Interviewer: The target is Epsilon-antitoxin from Lactobacillaceae: MKLDYQQTYKKEILTEFASSIYAKVVNLVVDQELNIHDESHFLVKLMHQLGDAKLVIMDAHSLGELETIQAYWQAMNNFIDSLPTKSKVA

The starting minibinder is: SEVRELRREFPDISERDWEEVERTHAELSGDFLEFVRRRVGDPAIAERFAEGFRAFFAALLEHVRRR

Co-folded model of the target and the binder:
Amino acid sequence: MKLDYQQTYKKEILTEFASSIYAKVVNLVVDQELNIHDESHFLVKLMHQLGDAKLVIMDAHSLGELETIQAYWQAMNNFIDSLPTKSKVA
Amino acid sequence: SEVRELRREFPDISERDWEEVERTHAELSGDFLEFVRRRVGDPAIAERFAEGFRAFFAALLEHVRRR
């Protein structure tokens, strides 16, 4: 019972985090004028992955599995933040 | 490991850059692909996440290679 509430809260936070990363990836796709149907580009692959993020989060059965998801979200976010944009060229 | 296999595909990456990639991989715990295989029942969604995870590391390697 207590773990169910903690897992639900963590799932909500991770869903919001995925949405934040998704928005950043979409901005890069637009900024680089990528074709959203070009599934060979890593940004397009990440965009499509993140579109399904809630389904994957809901499949987690433990806080440990949610921490594994969180670690990937965090690494992805850090990498995406390190990529150049037109506003960061200088 | 998947990092070791990627290293063979990118033999010109410096040891410093490899340490950065290995550190990122360690931070992920290496369990994400196993979680996807074990828990994600829809095979199309599972493959999308496995493909995205591999593409993320390939892009990270290419990013550090260009620096």

Designer: Every structure and outcome here is computed, and none is measured.

Interviewer: Does the mutant with p.Glu34Asp and p.Phe49Met retain less affinity than the starting design?

Designer: No, it is predicted to hold more, and it becomes the reference. In binder helix 4, Met49 keeps phenylalanine's contacts with target Gln49, Asp52 and Val56, gives up Trp73, and hydrogen-bonds through its backbone to target Gln49. A flexible chain may fit better here. Binder position 34 makes no lasting contact, but nearby Arg38 gains a salt bridge to target Glu65, so either edit could contribute.

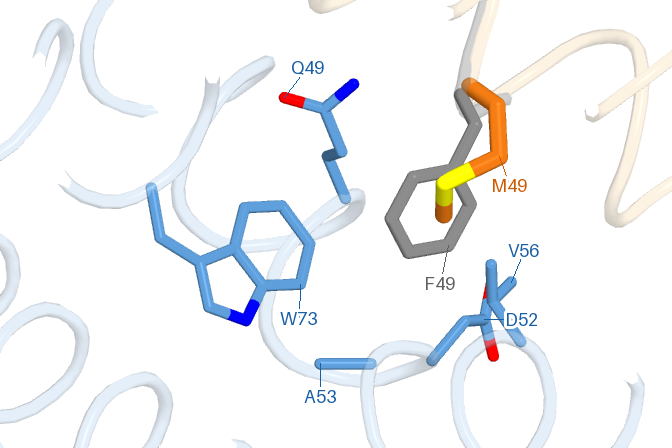
The p.Phe49Met edit, old side chain gray and new orange, beside target Gln49, Asp52, Val56 and Trp73 in blue. In every panel, a dashed line is a polar contact in that particular model; the discussion ignores those that don't recur across predictions.

Interviewer: Will the target be bound less tightly after p.Leu28Pro and p.Phe35Trp?

Designer: Yes, far less tightly, by prediction. The binder's loop residue Leu28 rests against target Ala71 and Tyr72, and its Phe35, in helix 3, against target Val56, Ala60, Glu65 and Ile69. The mutant cannot be placed reliably. Proline may distort the loop, or tryptophan may be too bulky.

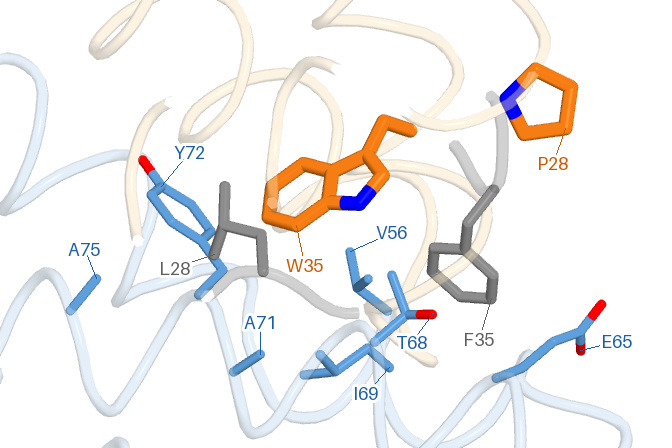
The p.Phe35Trp and p.Leu28Pro edits, overlaid on the reference pose, near target Val56, Ile69 and Tyr72.

Interviewer: What's the binding outcome of p.Arg38Lys, p.Ile45Gln, p.Met49Tyr and p.Leu60Val?

Designer: A large predicted reduction. Binder Lys38 loses the salt bridge to target Glu65, and binder Gln45 only grazes target Asp52 and Leu55, where isoleucine packs. Binder Tyr49 drops target Asp52 and the backbone hydrogen bond, while valine still reaches target Phe79. Several losses may add up.

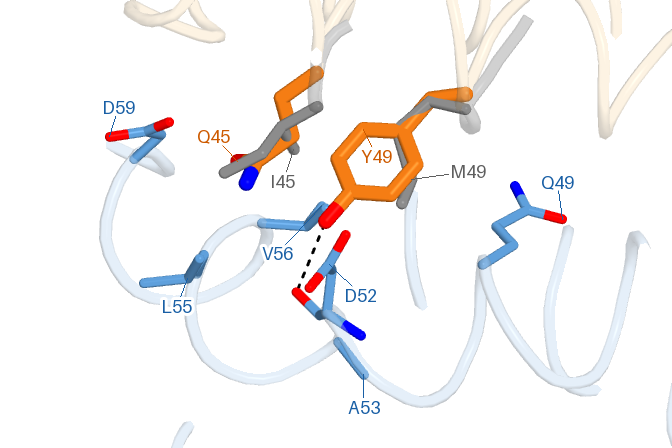
The p.Met49Tyr and p.Ile45Gln edits beside target Gln49, Asp52, Leu55 and Val56.

Interviewer: Would the mutant with p.Asp31Gln and p.Phe56Ile outcompete the reference?

Designer: No, it is predicted to lose heavily, with no dependable binding arrangement. Binder Asp31 merely brushes target Thr68, whereas binder Phe56 nestles among target Tyr72, Ala75, Met76 and Phe79. Removing a ring from that hydrophobic patch seems the likelier cause.

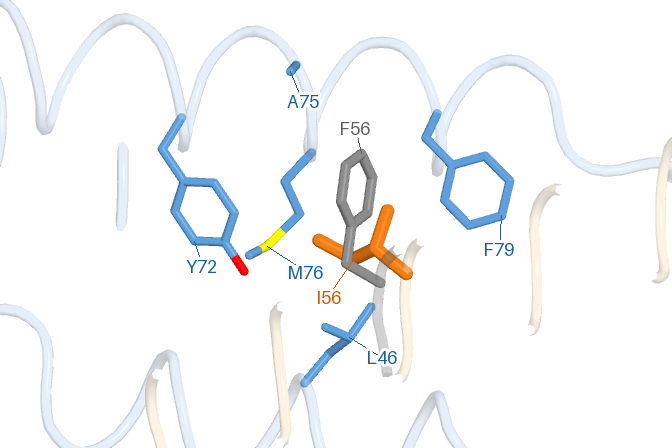
The p.Phe56Ile edit among target Tyr72, Ala75, Met76 and Phe79.

Interviewer: Predict the outcome of p.Phe32Asn, p.Arg39His, p.Leu60Lys and p.His63Val on complex formation.

Designer: It is predicted to be strongly disfavoured. In the reference, binder Phe32 meets target Tyr72, binder Arg39 hydrogen-bonds to target His61 and pairs with Glu65, and binder Leu60 and His63 cover target Phe79. The new contacts are uncertain, but both nonpolar packing and charge pairing probably suffer.

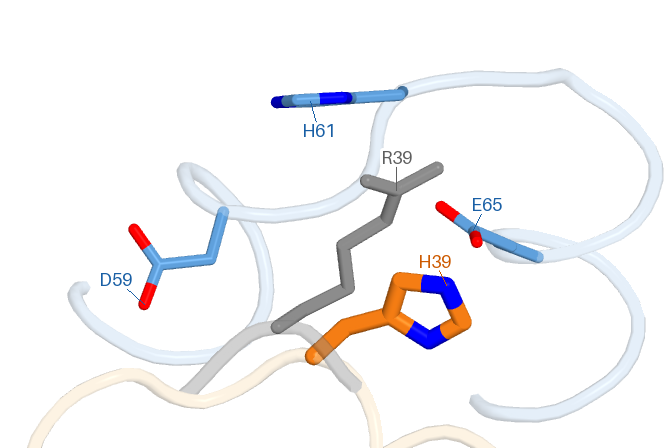
The p.Arg39His edit, overlaid on the reference pose, near target Asp59, His61 and Glu65.

Interviewer: Does the mutant with p.Phe32Ser and p.Glu51Trp retain less affinity than the reference?

Designer: Yes, far less is predicted, and no convincing complex emerges. Serine is probably too small and polar to replace a ring against target Tyr72, and tryptophan cannot reproduce binder Glu51's salt bridge with target Lys45.

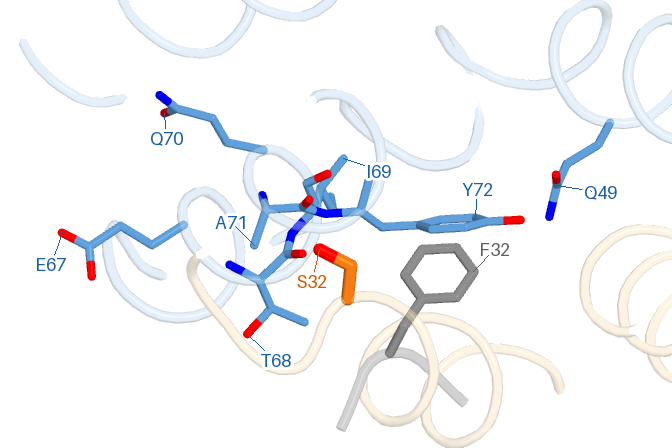
The p.Phe32Ser edit, overlaid on the reference pose, near target Thr68, Ile69 and Tyr72.

Interviewer: Will the target be bound less tightly after p.Arg16Ala, p.Glu51Asp, p.Phe53Arg and p.Leu60Met?

Designer: No, more tightly in the prediction, so this mutant becomes the reference. Binder Asp51 preserves the salt bridge to target Lys45, and methionine keeps a nonpolar chain on target Phe79. Binder Arg53 still leans on target Tyr72, though without phenylalanine's backbone hydrogen bond. Binder position 16, in helix 2, has no stable contact either way. These contacts don't explain the gain.

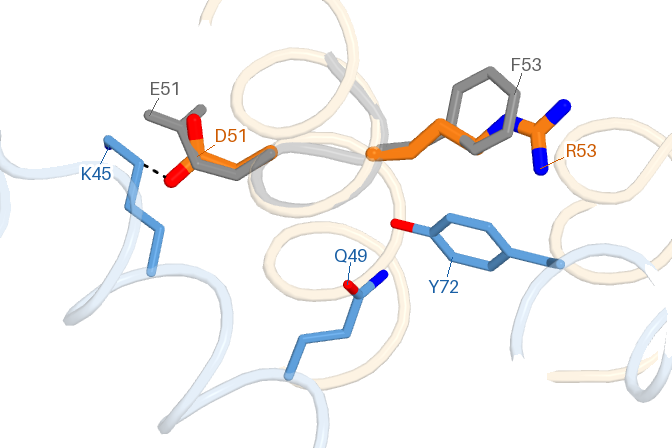
The p.Phe53Arg and p.Glu51Asp edits beside target Lys45, Gln49 and Tyr72.

Interviewer: What's the binding outcome of p.Phe32Met, p.Ile45Val, p.Arg53His and p.Ala59Arg?

Designer: A steep computed reduction. Binder Met32 keeps target Ile69 and Tyr72, and binder Arg59 keeps target Phe42 and Phe79, though it brings charge to those rings. The shorter valine loses target Leu55, and histidine only skims target Gln49 and Tyr72. Binder Arg39 and Val40 also release target Asp59 and Val56, respectively, suggesting looser packing overall.

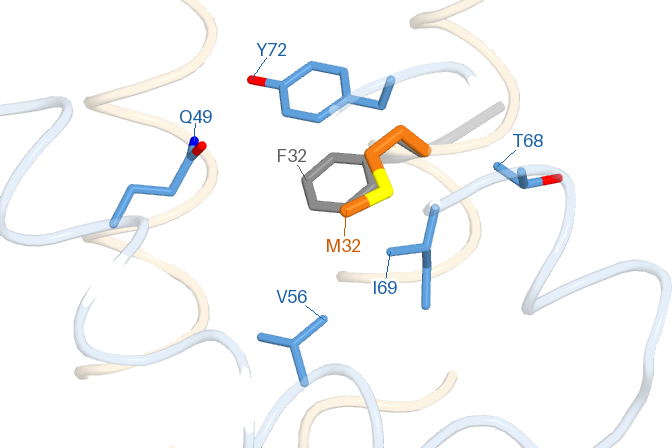
The p.Phe32Met edit beside target Ile69 and Tyr72.

Interviewer: Would the mutant with p.Glu9Arg and p.Gly41Pro outcompete the reference?

Designer: No, it is expected to lose by a wide margin. Binder position 9, in helix 1, stays off the interface. Proline adds only a faint touch on target Asp59, while binder Arg53 leaves target Tyr72. The loop may need glycine's flexibility, or the charge reversal may disturb the binder itself.

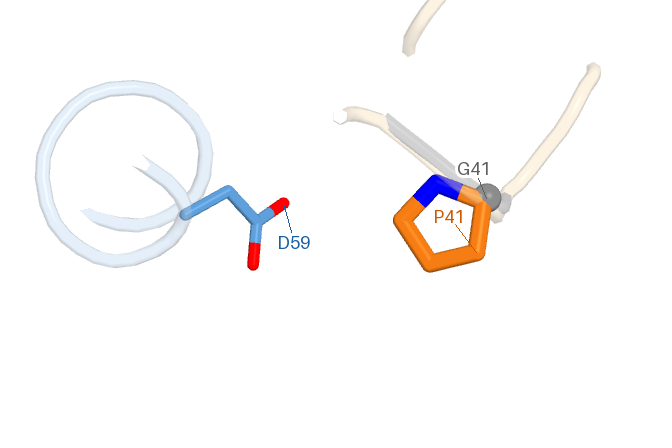
The p.Gly41Pro edit beside target Asp59.

Interviewer: Predict how p.Leu28Met and p.Arg53Gln affect complex formation.

Designer: It is predicted to be disfavoured. Binder Met28 trades target Ala71 for Ala75 and forms a backbone-to-backbone hydrogen bond with target Tyr72. Binder Gln53 stays against that tyrosine and bonds to it through its own backbone, and binder Ser29 joins the packing. The added contacts leave the decline unexplained.

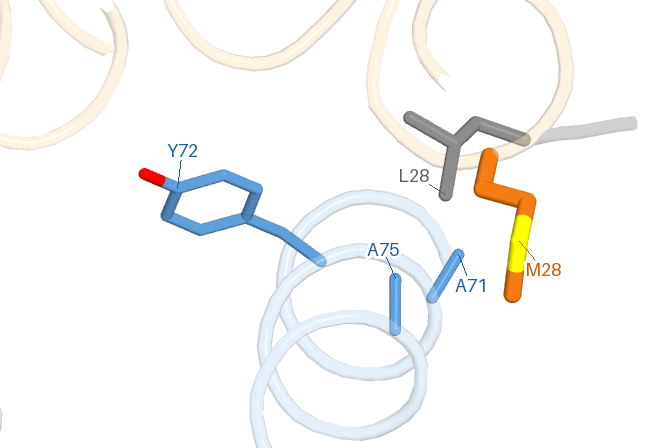
The p.Leu28Met edit beside target Ala71, Tyr72 and Ala75.

Interviewer: Does the mutant with p.Val40Arg and p.Met49Tyr retain less affinity than the reference?

Designer: Yes, much less, as modelled. The binder's loop position 40 swaps packing against target Val56 for a salt bridge with target Asp59. Binder Tyr49 keeps methionine's packing partners and now hydrogen-bonds to the backbone of target Gln49, while binder Arg39 loses packing against target Glu65. The new polar bonds may not repay the lost packing.

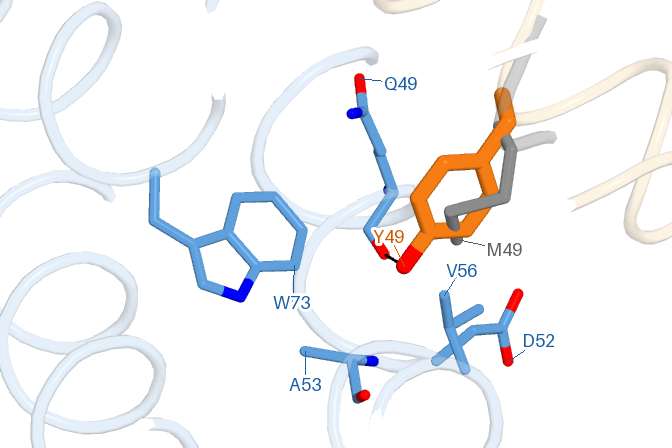
The p.Met49Tyr edit beside target Gln49, Asp52 and Val56.

Interviewer: Will the target be bound less tightly after p.Met49Phe and p.Ala59Gly?

Designer: Yes, the predicted grip is far weaker. Restoring binder Phe49 removes the backbone hydrogen bond to target Gln49. Glycine hardly reaches target Phe42 and Phe79, where alanine's methyl sits, and may destabilize helix 4. Binder Arg48 gains packing against target Asp52 as binder Ile45 loses it, and binder Val40 leaves target Val56.

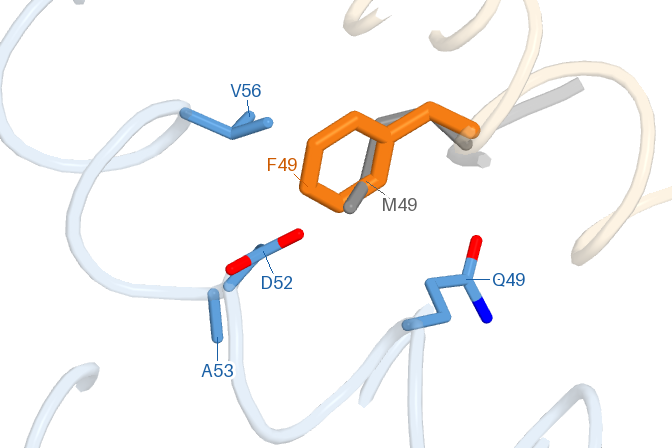
The p.Met49Phe edit beside target Gln49, Asp52 and Val56.

Interviewer: What's the binding outcome of p.Asp31Glu, p.Phe32Met, p.Arg39Lys and p.Ile45Arg?

Designer: A large predicted drop. Binder Glu31 and Met32 keep their predecessors' contacts. Binder Lys39 still bonds to target His61 and Glu65 but packs less widely, and binder Arg45 adds target Val56 and a salt bridge to target Asp59. Arginine may crowd its neighbours, since binder Val40 loses target Val56 and binder Met49 loses its backbone hydrogen bond.

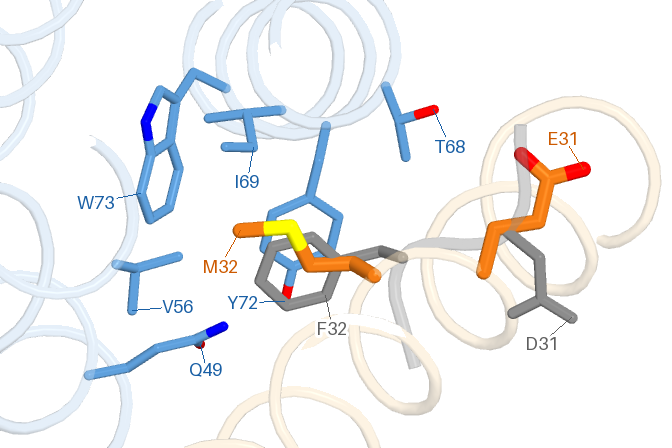
The p.Phe32Met and p.Asp31Glu edits beside target Thr68, Ile69 and Tyr72.

Interviewer: Would the mutant with p.Phe35Tyr and p.Met60Arg outcompete the reference?

Designer: No, the prediction suggests it would lose. Binder Tyr35 keeps the ring's packing and adds hydrogen bonds to the backbone of target Val56 and Ala60. Binder Phe32 gains target Val56, while binder Arg39 loses target Asp59. Binder Arg60 still meets target Phe79. Shielding a hydroxyl or a charge from water may cost more than it returns.

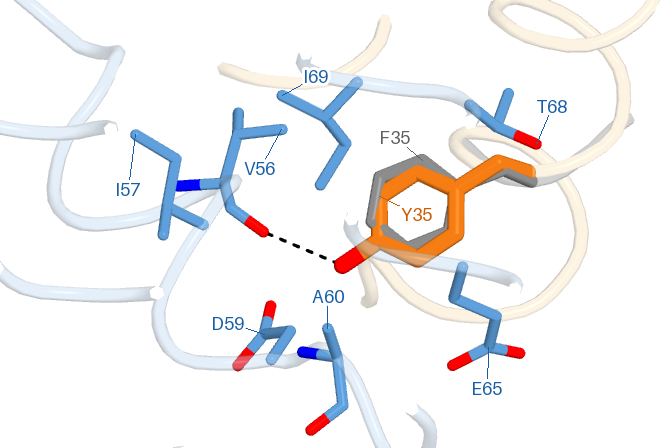
The p.Phe35Tyr edit among target Val56, Ala60, Glu65 and Ile69.

Interviewer: Predict the effect of p.Glu19Asp, p.Thr24Arg, p.Gly41Pro and p.His63Pro on complex formation.

Designer: It is predicted to be heavily disfavoured. Binder positions 19 and 24, in helix 2, make no lasting contact, and binder Pro41 just brushes target Asp59. Binder Pro63 gives up histidine's contact with target Phe79 and may disrupt the end of helix 4. Binder Leu28 also slips off target Ala71.

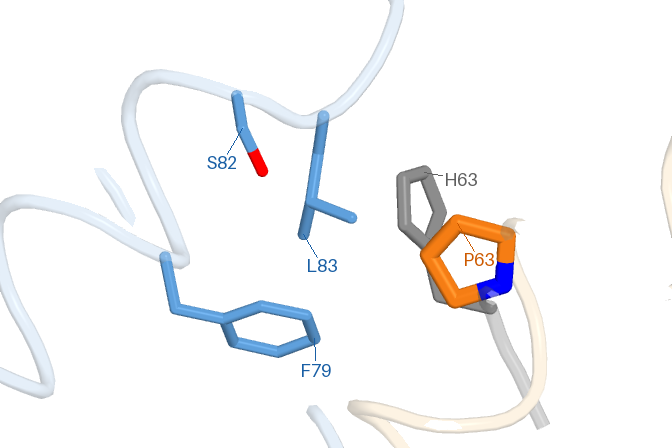
The p.His63Pro edit near target Phe79, Ser82 and Leu83.

Interviewer: Does the mutant with p.Leu28Asn, p.Phe35Tyr, p.Arg39Leu and p.Asp51Asn retain less affinity than the reference?

Designer: Yes, far less is predicted, and its placement is unresolved. Neutral residues at binder positions 39 and 51 cannot keep the salt bridges to target Glu65 and Lys45. The other edits add polarity where the reference packs against target Ala71, Val56 and Ile69, which may compound the loss.

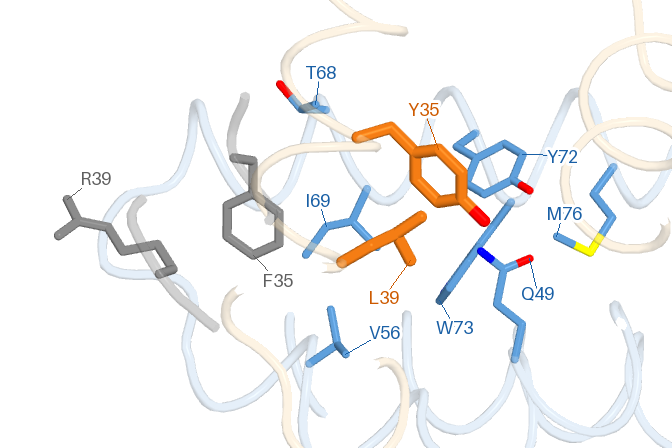
The p.Phe35Tyr and p.Arg39Leu edits, overlaid on the reference pose, with target Val56, Ile69 and Tyr72.

Interviewer: Will the target be bound less tightly after p.Phe32Leu, p.Arg38Lys, p.Phe56Tyr and p.Ala59Asp?

Designer: Yes, far less tightly as computed, with no trustworthy pose. Aspartate puts charge where alanine meets target Phe42 and Phe79, and tyrosine brings a hydroxyl to the patch around target Met76. Both may be costly to bury. The other edits could weaken packing against target Ile69 and Tyr72 and pairing with target Glu65.

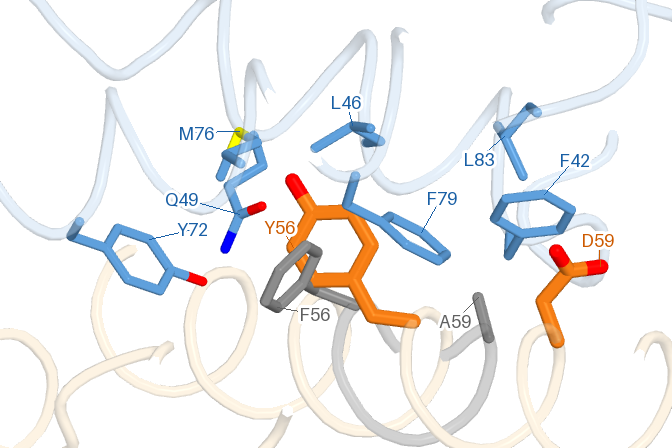
The p.Phe56Tyr and p.Ala59Asp edits near target Phe42, Tyr72, Met76 and Phe79.

Interviewer: What's the binding outcome of p.Leu28Phe and p.Arg39Phe?

Designer: A severe predicted reduction, with the bound geometry unclear. Phenylalanine cannot supply binder Arg39's hydrogen bond to target His61 or its salt bridge to target Glu65. A ring may also fit poorly where binder Leu28 meets target Ala71.

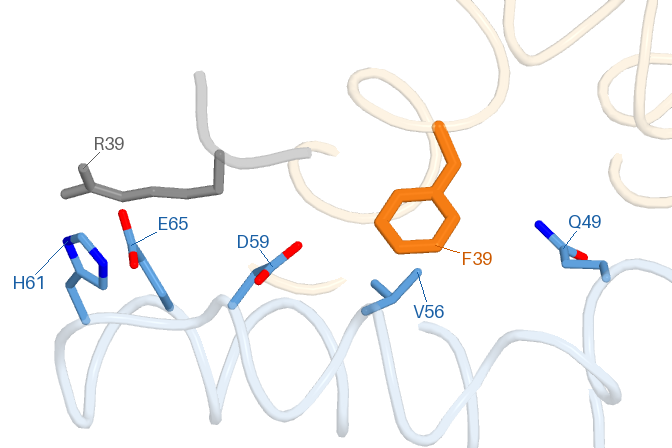
The p.Arg39Phe edit, overlaid on the reference pose, near target Asp59, His61 and Glu65.

Interviewer: Which design comes out best overall?

Designer: The one carrying p.Arg16Ala, p.Glu34Asp, p.Phe49Met, p.Glu51Asp, p.Phe53Arg and p.Leu60Met, which is predicted to bind far better than the start: SEVRELRREFPDISEADWEEVERTHAELSGDFLDFVRRRVGDPAIAERMADGRRAFFAAMLEHVRRR

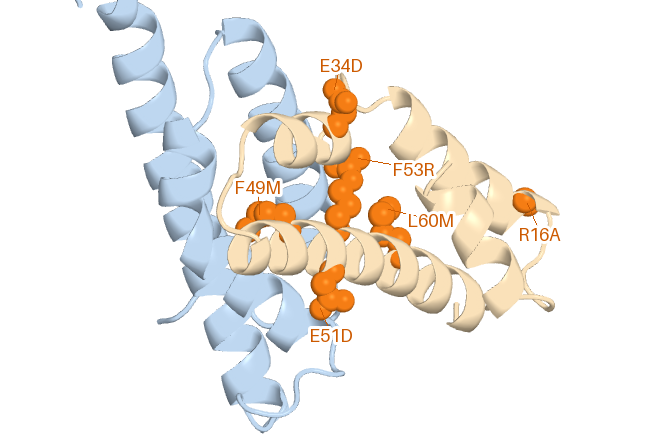
The final complex, target pale blue and binder pale orange, with side chains that differ from the start as orange spheres.

Interviewer: What does this target want from a binder?

Designer: The predictions favor a nonpolar face on helices 3 and 4, bordered by complementary charges. Because the edits come in groups, each position's preference is an inference.

On the binder, that means phenylalanines at 32, 35 and 56 against target Val56, Ile69, Tyr72, Met76 and Phe79, supported by binder Leu28, Val40 and Ile45, with flexible methionine at 49. Around target Phe79, the predictions favor small Ala59, nonpolar Met60 and His63 on the binder. They also favor arginines at binder positions 38 and 39 for target Glu65 and an acid at 51 for target Lys45. Binder Arg48 pairs with target Asp52, and binder position 53 accepts arginine against target Tyr72.

They argue against shrinking the rings at binder positions 32 and 56, adding polar groups at 35, 56 or 59, placing tyrosine at 49, introducing proline at 28, 41 or 63, and giving up nonpolar packing for an extra salt bridge.